Substitutions in an antibody Fv directed at a Poribacteria WGR domain-containing protein

The target was a WGR domain-containing protein from a Poribacteria bacterium, possibly a single domain of it.

Target sequence: MYTYEEIEFRIPVREGFYNYRQKVSPAYLVIDIDIPWASIVVHRKPGKPDDRWYVSEFSTGGSINIPKSTSRDEAVQHAVAKIRQLGREGYQKGLL

The starting binder was an antibody Fv, numbered sequentially along each chain: VH: EVQLVQSGAEVKKPGASVKVSCKASGYRFTRRFIYWVRQAPGQGLEWIGEIIVRNGNTNFNEKFKSRATLTVDTSTSTAYLELSSLRSEDTAVYYCARGPGLGYWGQGTLVTVSS VL: DIQMTQSPSSLSASVGDRVTITCKASQNIENDLAWFQQKPGKAPKGLIRSASTLQSGVPSRFSGSGSGTDFTLTISSLQPEDFATYYCQQSDSDPWTFGQGTKVEIK

Predicted starting complex, target first:
């Protein structure tokens, strides 16, 4: 199980010609992923609701590609696995 | 615990600029956003905008976007609001605040704009 | 801009009374609603976030409910220190906007 800290968070959105940052709610910083060079936020999709959780990189708001996840813990487990698969260099180079 | 301590009151003439500081303590400064809100005397609250402390990116109420600048100094854990081209209607108490839900507020900085 | 309308504008109540303040949003804001208390000459104090979540250190006599467009702040047993103006605020869409306030007077 992971420890979560509620935060306010925005992600980058491209909508036609416009780039802007859109609020996502609820959003949680994941405290204890045991990867000291990575920091992630688990959150809902902006706009229309679904039952999915999404994970983004804290500093940039860049998405981390994960399988469909219906709980925070599931989403974070998938994201952590992806980050470990990439390693530090892959993570830092990628938009992932 | 969490504290947001703002700079002192300012008196300005129309057309001038003001820069208000907000020093944060009691939490990891780069983990949070800083929000700015103002309140004209005897009136309600108005959101100015926010800054993402970690990367300096900002989002503004469109009303202020052309005149407001938000910055941070992470070495001193201090956020700044600068408002230019001041008018008498900018007379207000300016607050910094932190989430979630604007749960933490600075003590406010009175800015008076008069000729 | 999303308009936030509070009712009533002011009220008077006795210590121990149950006080209810309402806030109406001009469009659906889901649960992105906060409540604040402000005393004269002081900064606002956060009471409730996300419509119903009590902020840290806020007494349990305060509660929030509602979703969508209609929201309620309840003080279950009014105390002398609850004399203040109360504001709602939406954080669903930029710009974030506040209600006009409800002044609560203690008799």
């Amino acid at each position: 199980m992971y420890t979560y800290e509620e935060i306010e968070f925005r992600i980058p959105v491209r909508e036609g010609f416009y780039n802007y940052r859109q609020k996502v709610s609820p959003a949680y910083l994941v405290i204890d992923i045991d990867i000291p060079w990575a920091s992630i936020v688990v959150h809902r999709k902006p706009g229309k609701p679904d039952d999915r959780w999404y994970v983004s990189e804290f500093s940039t708001g860049g998405s981390i590609n994960i399988p469909k996840s219906t709980s925070r813990d599931e989403a974070v487990q998938h994201a952590v696995a992806k980050i470990r698969q990439l390693g530090r260099e892959g993570y830092q180079k990628g938009l992932l | 615990e969490v504290q947001l301590v703002q700079s002192g009151a300012e008196v300005k003439k129309p057309g001038a600029s003001v820069k208000v500081s907000c020093k944060a303590s009691g939490y990891r400064f780069t983990r949070r956003f800083i929000y700015w809100v103002r309140q004209a005397p005897g009136q309600g609250l108005e959101w100015i905008g926010e800054i993402i402390v970690r990367n300096g990116n900002t989002n503004f109420n469109e009303k202020f976007k052309s005149r407001a600048t938000l910055t941070v100094d992470t070495s001193t854990s201090t956020a700044y609001l600068e408002l230019s081209s001041l008018r008498s209607e900018d007379t207000a108490v300016y607050y910094c605040a932190r989430g979630p839900g604007l749960g933490y507020w600075g003590q406010g900085t009175l800015v008076t704009v008069s000729s | 801009d999303i308009q936030m309308t509070q009712s009533p504008s002011s009220l008077s109540a006795s210590v121990g009374d149950r006080v209810t303040i309402t806030c109406k949003a001009s469009q659906n804001i889901e649960n992105d609603l906060a409540w604040f208390q402000q005393k004269p000459g002081k900064a606002p104090k956060g009471l409730i976030r996300s419509a119903s979540t009590l902020q840290s250190g806020v007494p349990s006599r305060f509660s929030g409910s509602g979703s969508g467009t209609d929201f309620t702040l309840t003080i279950s047993s009014l105390q002398p220190e609850d004399f203040a103006t109360y504001y709602c605020q939406q954080s669903d869409s930029d710009p974030w906007t506040f209600g006009q306030g409800t002044k609560v007077e203690i008799k």

The site combined a stretch from target Glu5 to Arg10, acidic at one end and basic at the other, with strand residues Arg21, Lys23 and Leu29 and loop residues including Ser25, Phe58 and Ser59. All structures and binding effects came from computation, not experiment. Each round was compared with the parent, the best design up to that point.

In round 1, heavy-chain P100D was computed to be strongly unfavorable. Pro100, in CDR-H3, had rested against target Glu6, and the variant yielded no reliable binding pose. Aspartate probably brought a repelling charge to this acidic stretch while also removing proline's restraint on the loop.

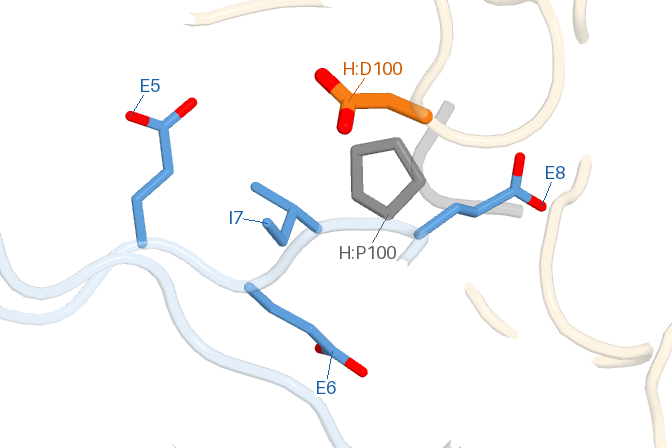
Heavy-chain P100D is shown with target Glu5 to Glu8; in close-ups the old side chain is gray, the new one orange and target residues blue. These views use one predicted model apiece and draw its polar contacts as dashes; the text goes by what most predictions agree on, which may be fewer bonds.

Round 2 tested heavy-chain G101L, also computed to be highly unfavorable. The backbone of Gly101 had hydrogen-bonded to target Glu8, but with leucine the complex could not be modelled confidently. This turn of CDR-H3 may have needed glycine's small size or backbone freedom.

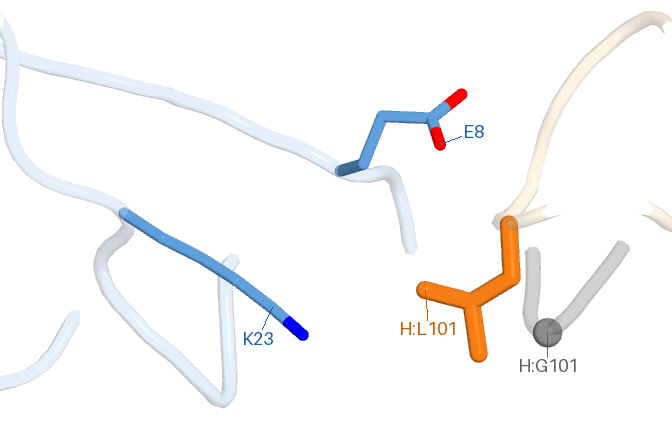
Heavy-chain G101L is shown with target Glu8 and Lys23.

Heavy-chain R54V, in round 3, was computed to be strongly favorable and became the parent. In CDR-H2, Arg54 had lain against target Phe58 and hydrogen-bonded to Ser59. Valine packed against both, although that bond and the one from heavy-chain Gly101 to target Glu8 disappeared. A compact nonpolar side chain apparently suited this loop better than a long, charged one.

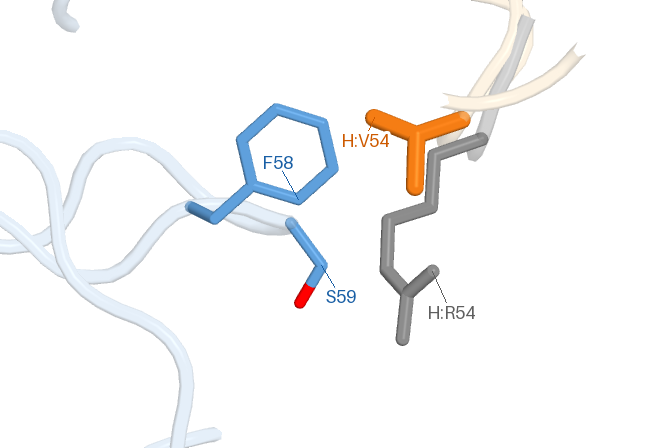
Heavy-chain R54V is shown with target Phe58 and Ser59.

At the same position, heavy-chain V54M was computed to be markedly unfavorable in round 4. Methionine touched target Phe58 and Ser59 just as valine had, so the contacts did not explain the difference. Hydrophobicity alone was evidently insufficient, and valine's short, branched shape may have mattered.

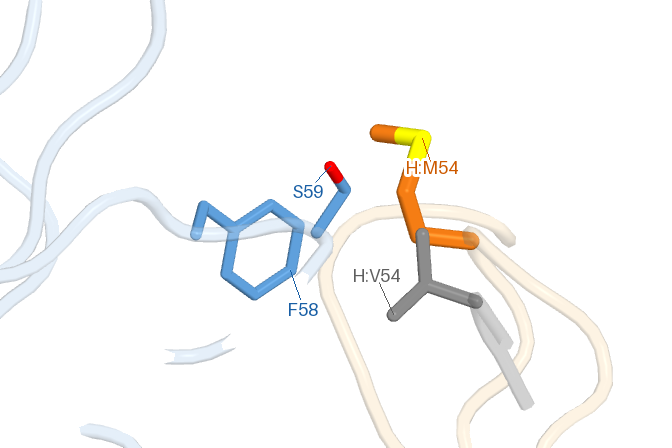
Heavy-chain V54M is shown with target Phe58 and Ser59.

Round 5 combined heavy-chain R31Y + R32Y, which was computed to be about neutral and was not retained. Both CDR-H1 arginines had formed salt bridges with target Glu5, and Arg32 had also bonded to the target Glu6 backbone. Tyr31 kept the packing on target Leu29 and added Ile31, while Tyr32 hydrogen-bonded to target Glu5 and packed against it and Ile7. The heavy-chain Gly101 bond returned. These gains may have offset the lost charge pairs.

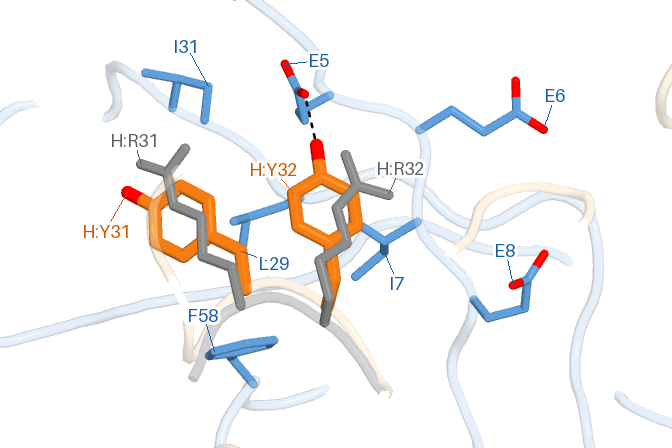
Heavy-chain R31Y + R32Y is shown with target Glu5 to Glu8, Leu29, Ile31 and Phe58.

In round 6, heavy-chain G99F + light-chain R49I was computed to be very unfavorable. Gly99 had only grazed target Glu8, whereas Arg49, a framework residue, had formed a salt bridge with target Glu6. No dependable pose emerged. Crowding in CDR-H3, loss of the salt bridge, or both could have been responsible.

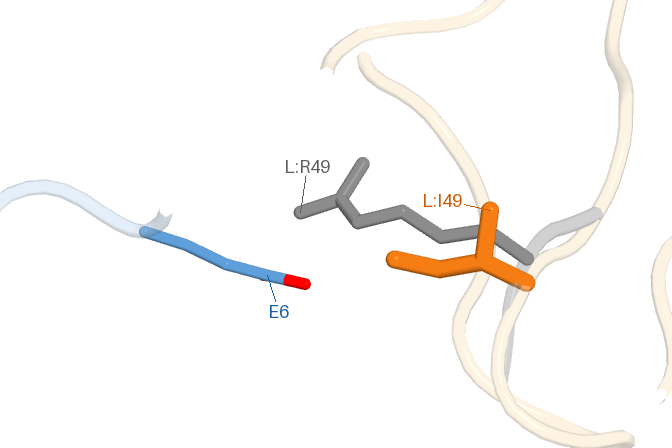
Light-chain R49I, laid onto the parent's pose, is shown with target Glu6.

Heavy-chain F33N + V54R followed in round 7 and was computed to be strongly unfavorable. Phe33, in CDR-H1, had spanned target Glu8, Phe9 and Arg10, but asparagine scarcely reached Glu8. Arg54 still packed on target Phe58 and Ser59, and heavy-chain Thr58 and Asn59 gained hydrogen bonds to target Arg21. Because arginine at 54 had already fared much worse than valine, the cost of losing the aromatic ring could not be separated out.

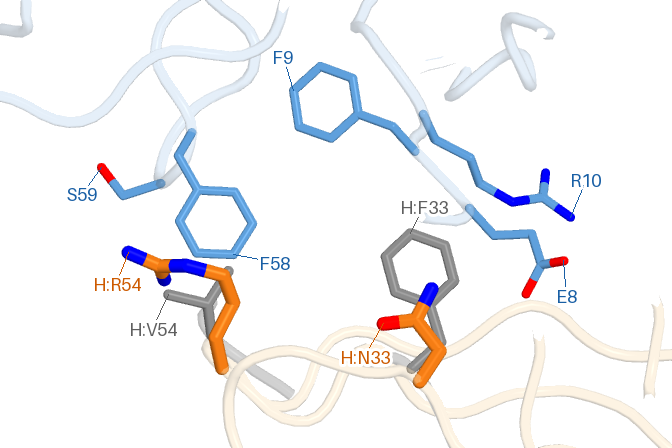
Heavy-chain F33N + V54R is shown with target Glu8 to Arg10, Phe58 and Ser59.

For round 8, heavy-chain R32Y + light-chain D32Q was computed to be favorable, and the pair was carried forward. Tyrosine replaced arginine's salt bridge to target Glu5 and backbone bond to Glu6 with a hydrogen bond to Glu5 and packing on Ile7. In CDR-L1, glutamine exchanged aspartate's salt bridge to target Lys23 for hydrogen bonds to Lys23 and Ser25. Heavy-chain Gly101 again bonded to target Glu8. Neutral polar groups thus seemed able to serve these charged partners, though neither substitution was tested alone.

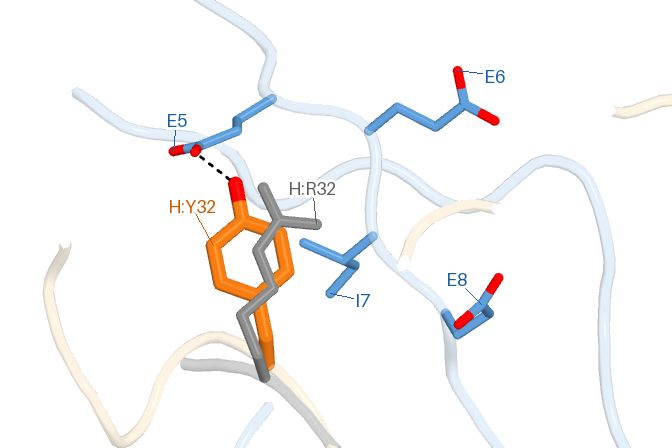
Heavy-chain R32Y is shown with target Glu5 to Glu8.

Round 9 introduced heavy-chain P100L + light-chain S91K, computed to be unfavorable. Leucine kept proline's contact with target Glu6 and added packing and a backbone hydrogen bond to Glu8. In CDR-L3, lysine formed a salt bridge with target Glu8 and kept the backbone bond to Lys23, but lost serine's side-chain bond to it. Packing on target Arg10 shifted from heavy-chain Glu50 to Ile52. The new contacts may not have repaid a looser loop or a positive charge beside target Lys23.

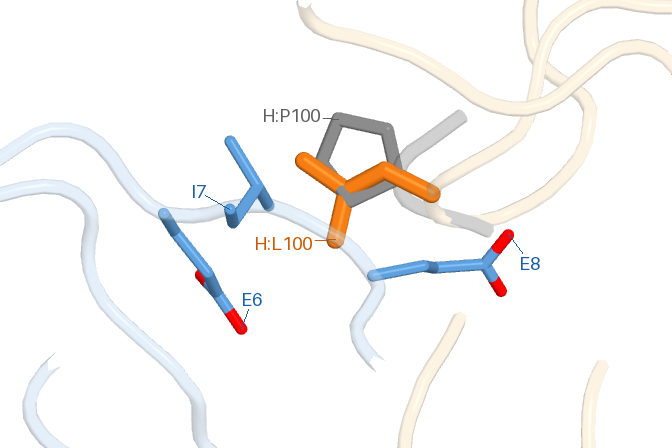
Heavy-chain P100L is shown with target Glu6 to Glu8.

Heavy-chain L102E + light-chain D94E was computed to be highly unfavorable in round 10. Leu102 had sat at the edge of target Glu8, and Asp94 had formed a salt bridge with target Arg10. The variant could not be placed with confidence. Glu102 may have repelled target Glu8, or the longer acid at 94 may have fitted Arg10 poorly.

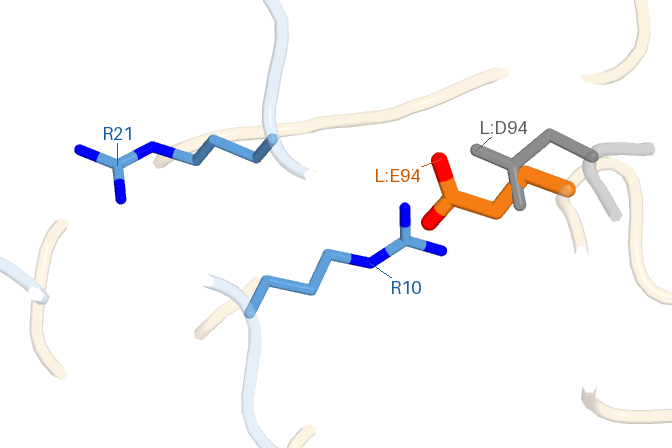
Light-chain D94E, laid onto the parent's pose, is shown with target Arg10 and Arg21.

In round 11, heavy-chain F33L + P100L was computed to be strongly unfavorable. It removed the aromatic ring lying across target Glu8 to Arg10 and the proline against target Glu6, and left no credible pose. Leu100 had allowed a pose in round 9, which cast suspicion on Leu33, although the accompanying substitutions differed.

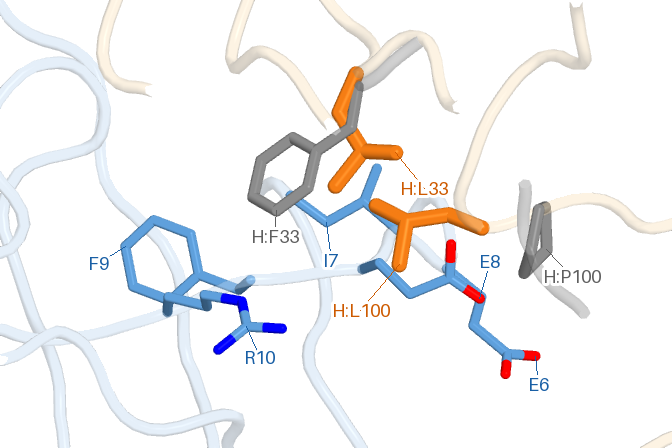
Heavy-chain F33L + P100L, laid onto the parent's pose, is shown with target Glu6 to Arg10.

The round 12 pair, heavy-chain T30S + E50V, was computed to be very unfavorable. Thr30 had merely brushed target Phe58, while Glu50 in CDR-H2 had packed against target Arg10 and formed a salt bridge with it. The binding pose became uncertain. Losing that charge pair seemed the likelier cause, since threonine to serine was a conservative change at the periphery.

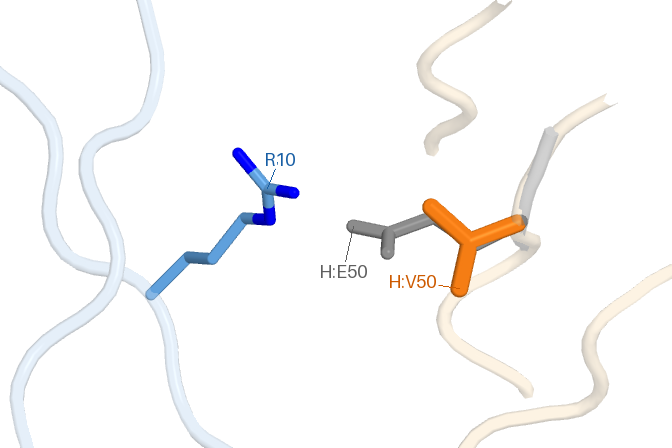
Heavy-chain E50V, laid onto the parent's pose, is shown with target Arg10.

Round 13 examined heavy-chain G99T + L102F, which was computed to be markedly unfavorable. Both original residues had made only marginal contact with target Glu8. Threonine now packed against it, phenylalanine made no consistent target contact, and the heavy-chain Gly101 bond was lost. That bond had also vanished in favorable round 3, so distortion of CDR-H3 by added bulk was a more plausible explanation.

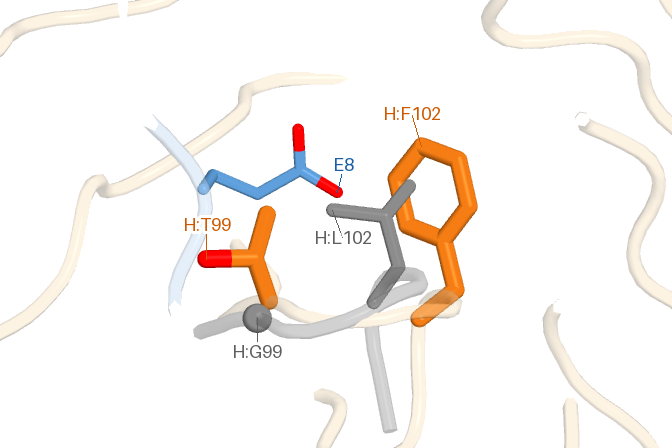
Heavy-chain G99T + L102F is shown with target Glu8.

Heavy-chain N59D, in round 14, was computed to be essentially neutral, and the parent stood. In CDR-H2, aspartate kept asparagine's packing on target Arg10 and added salt bridges to Arg10 and Arg21, while the heavy-chain Thr58 backbone also bonded to target Arg21. The cost of stripping water from charged groups may have cancelled the attraction.

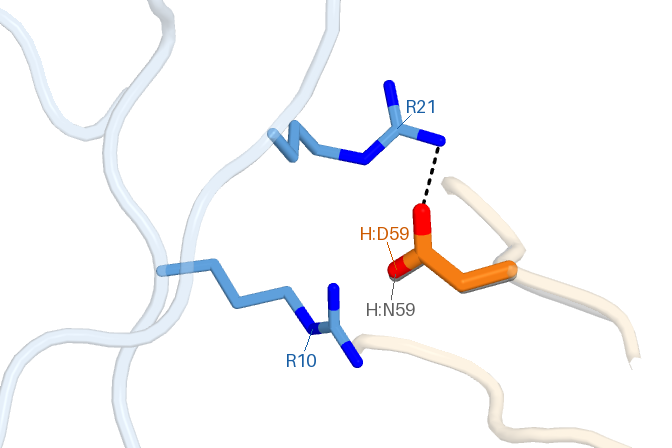
Heavy-chain N59D is shown with target Arg10 and Arg21.

In round 15, heavy-chain Y35H + L102M was computed to be favorable and became the parent. Histidine in CDR-H1 hydrogen-bonded to and packed against target Glu8, as tyrosine had, while methionine lacked even leucine's faint contact with it. Heavy-chain Ile52 took over packing on target Arg10 from Glu50, which now lay near the like-charged target Glu8, and the heavy-chain Gly101 bond was lost. These contacts did not account for the gain, and neither substitution could be credited alone.

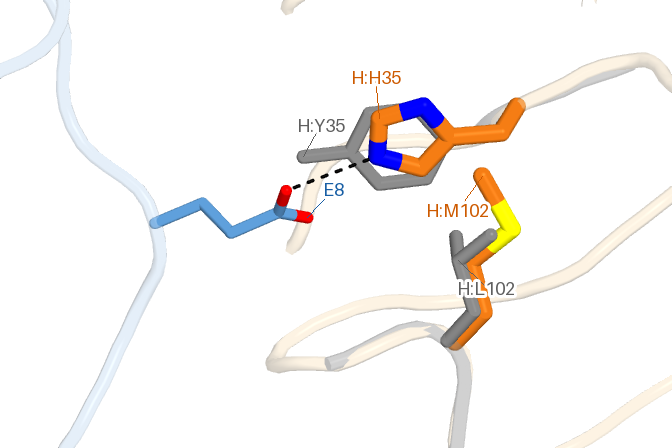
Heavy-chain Y35H + L102M is shown with target Glu8.

Round 16 paired heavy-chain Y32W + light-chain E30V and was computed to be unfavorable. Tryptophan stayed against target Ile7 but lost tyrosine's hydrogen bond to Glu5. Valine in CDR-L1 gave up glutamate's glancing contacts with target Gly47 and Pro49. Light-chain Trp96 also stopped packing on target Lys23, although heavy-chain Glu50 was no longer close to target Glu8. The missing hydroxyl bond and tryptophan packing may both have contributed.

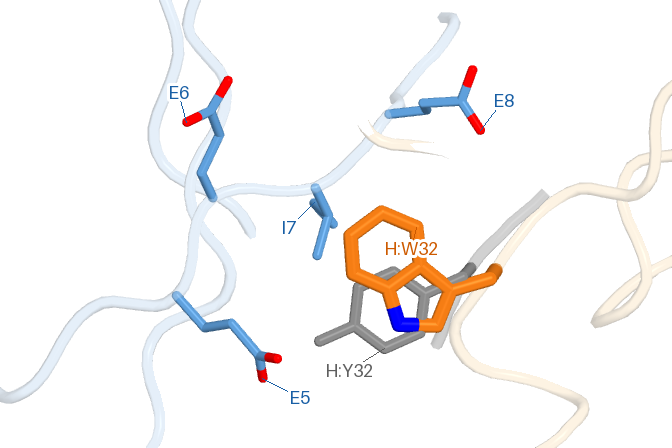
Heavy-chain Y32W is shown with target Glu5 to Glu8.

Light-chain E30I + W96Q was computed to be roughly neutral in round 17 and was not kept. Isoleucine skimmed target Gly47, where glutamate had skimmed both Gly47 and Pro49. Glutamine in CDR-L3 gave up tryptophan's packing on target Lys23 and only just reached Arg10, and light-chain Gln32 lost its bond to target Lys23. New packing of heavy-chain Tyr32 on target Glu5 and heavy-chain Pro100 on target Ile7 may have compensated.

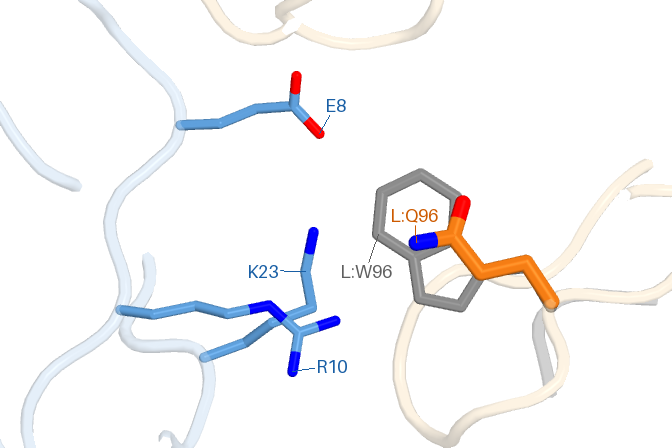
Light-chain W96Q is shown with target Glu8, Arg10 and Lys23.

The best design overall came from round 15 and carried heavy-chain R32Y + Y35H + R54V + L102M and light-chain D32Q. Its interface was modelled with confidence, and its predicted binding was far more favorable than that of the starting Fv.

Final sequence: VH: EVQLVQSGAEVKKPGASVKVSCKASGYRFTRYFIHWVRQAPGQGLEWIGEIIVVNGNTNFNEKFKSRATLTVDTSTSTAYLELSSLRSEDTAVYYCARGPGMGYWGQGTLVTVSS VL: DIQMTQSPSSLSASVGDRVTITCKASQNIENQLAWFQQKPGKAPKGLIRSASTLQSGVPSRFSGSGSGTDFTLTISSLQPEDFATYYCQQSDSDPWTFGQGTKVEIK

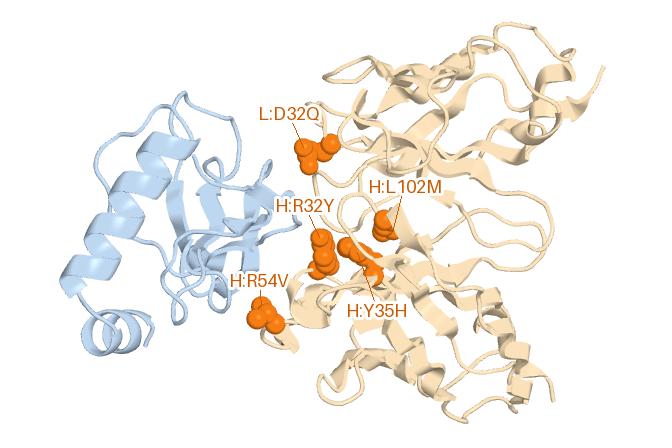
The final complex is shown with the target pale blue, the binder pale orange and side chains that differ from the start as orange spheres.

The predictions favored a binder that met the target's charges with a mixture of opposite charges and neutral hydrogen bonds. Target Glu5 was served by heavy-chain Arg31 and Tyr32, Glu6 by light-chain Arg49, and Glu8 by heavy-chain His35. Target Arg10 paired with two acids, heavy-chain Glu50 and light-chain Asp94, and a further acid at heavy-chain 59 brought no clear benefit. Target Lys23 was well matched by the neutral polar groups of light-chain Gln32 and Ser91.

For packing, the clearest predicted preference was for compact valine at heavy-chain 54, against target Phe58 and Ser59, over arginine or methionine. The models also favored keeping an aromatic ring at heavy-chain 33 across target Glu8 to Arg10, and the Gly99, Pro100 and Gly101 run of CDR-H3. They argued against bulk at those glycines, acids in CDR-H3 near target Glu6 and Glu8, and nonpolar replacements for heavy-chain Glu50 or light-chain Arg49, though much of this evidence came from paired substitutions.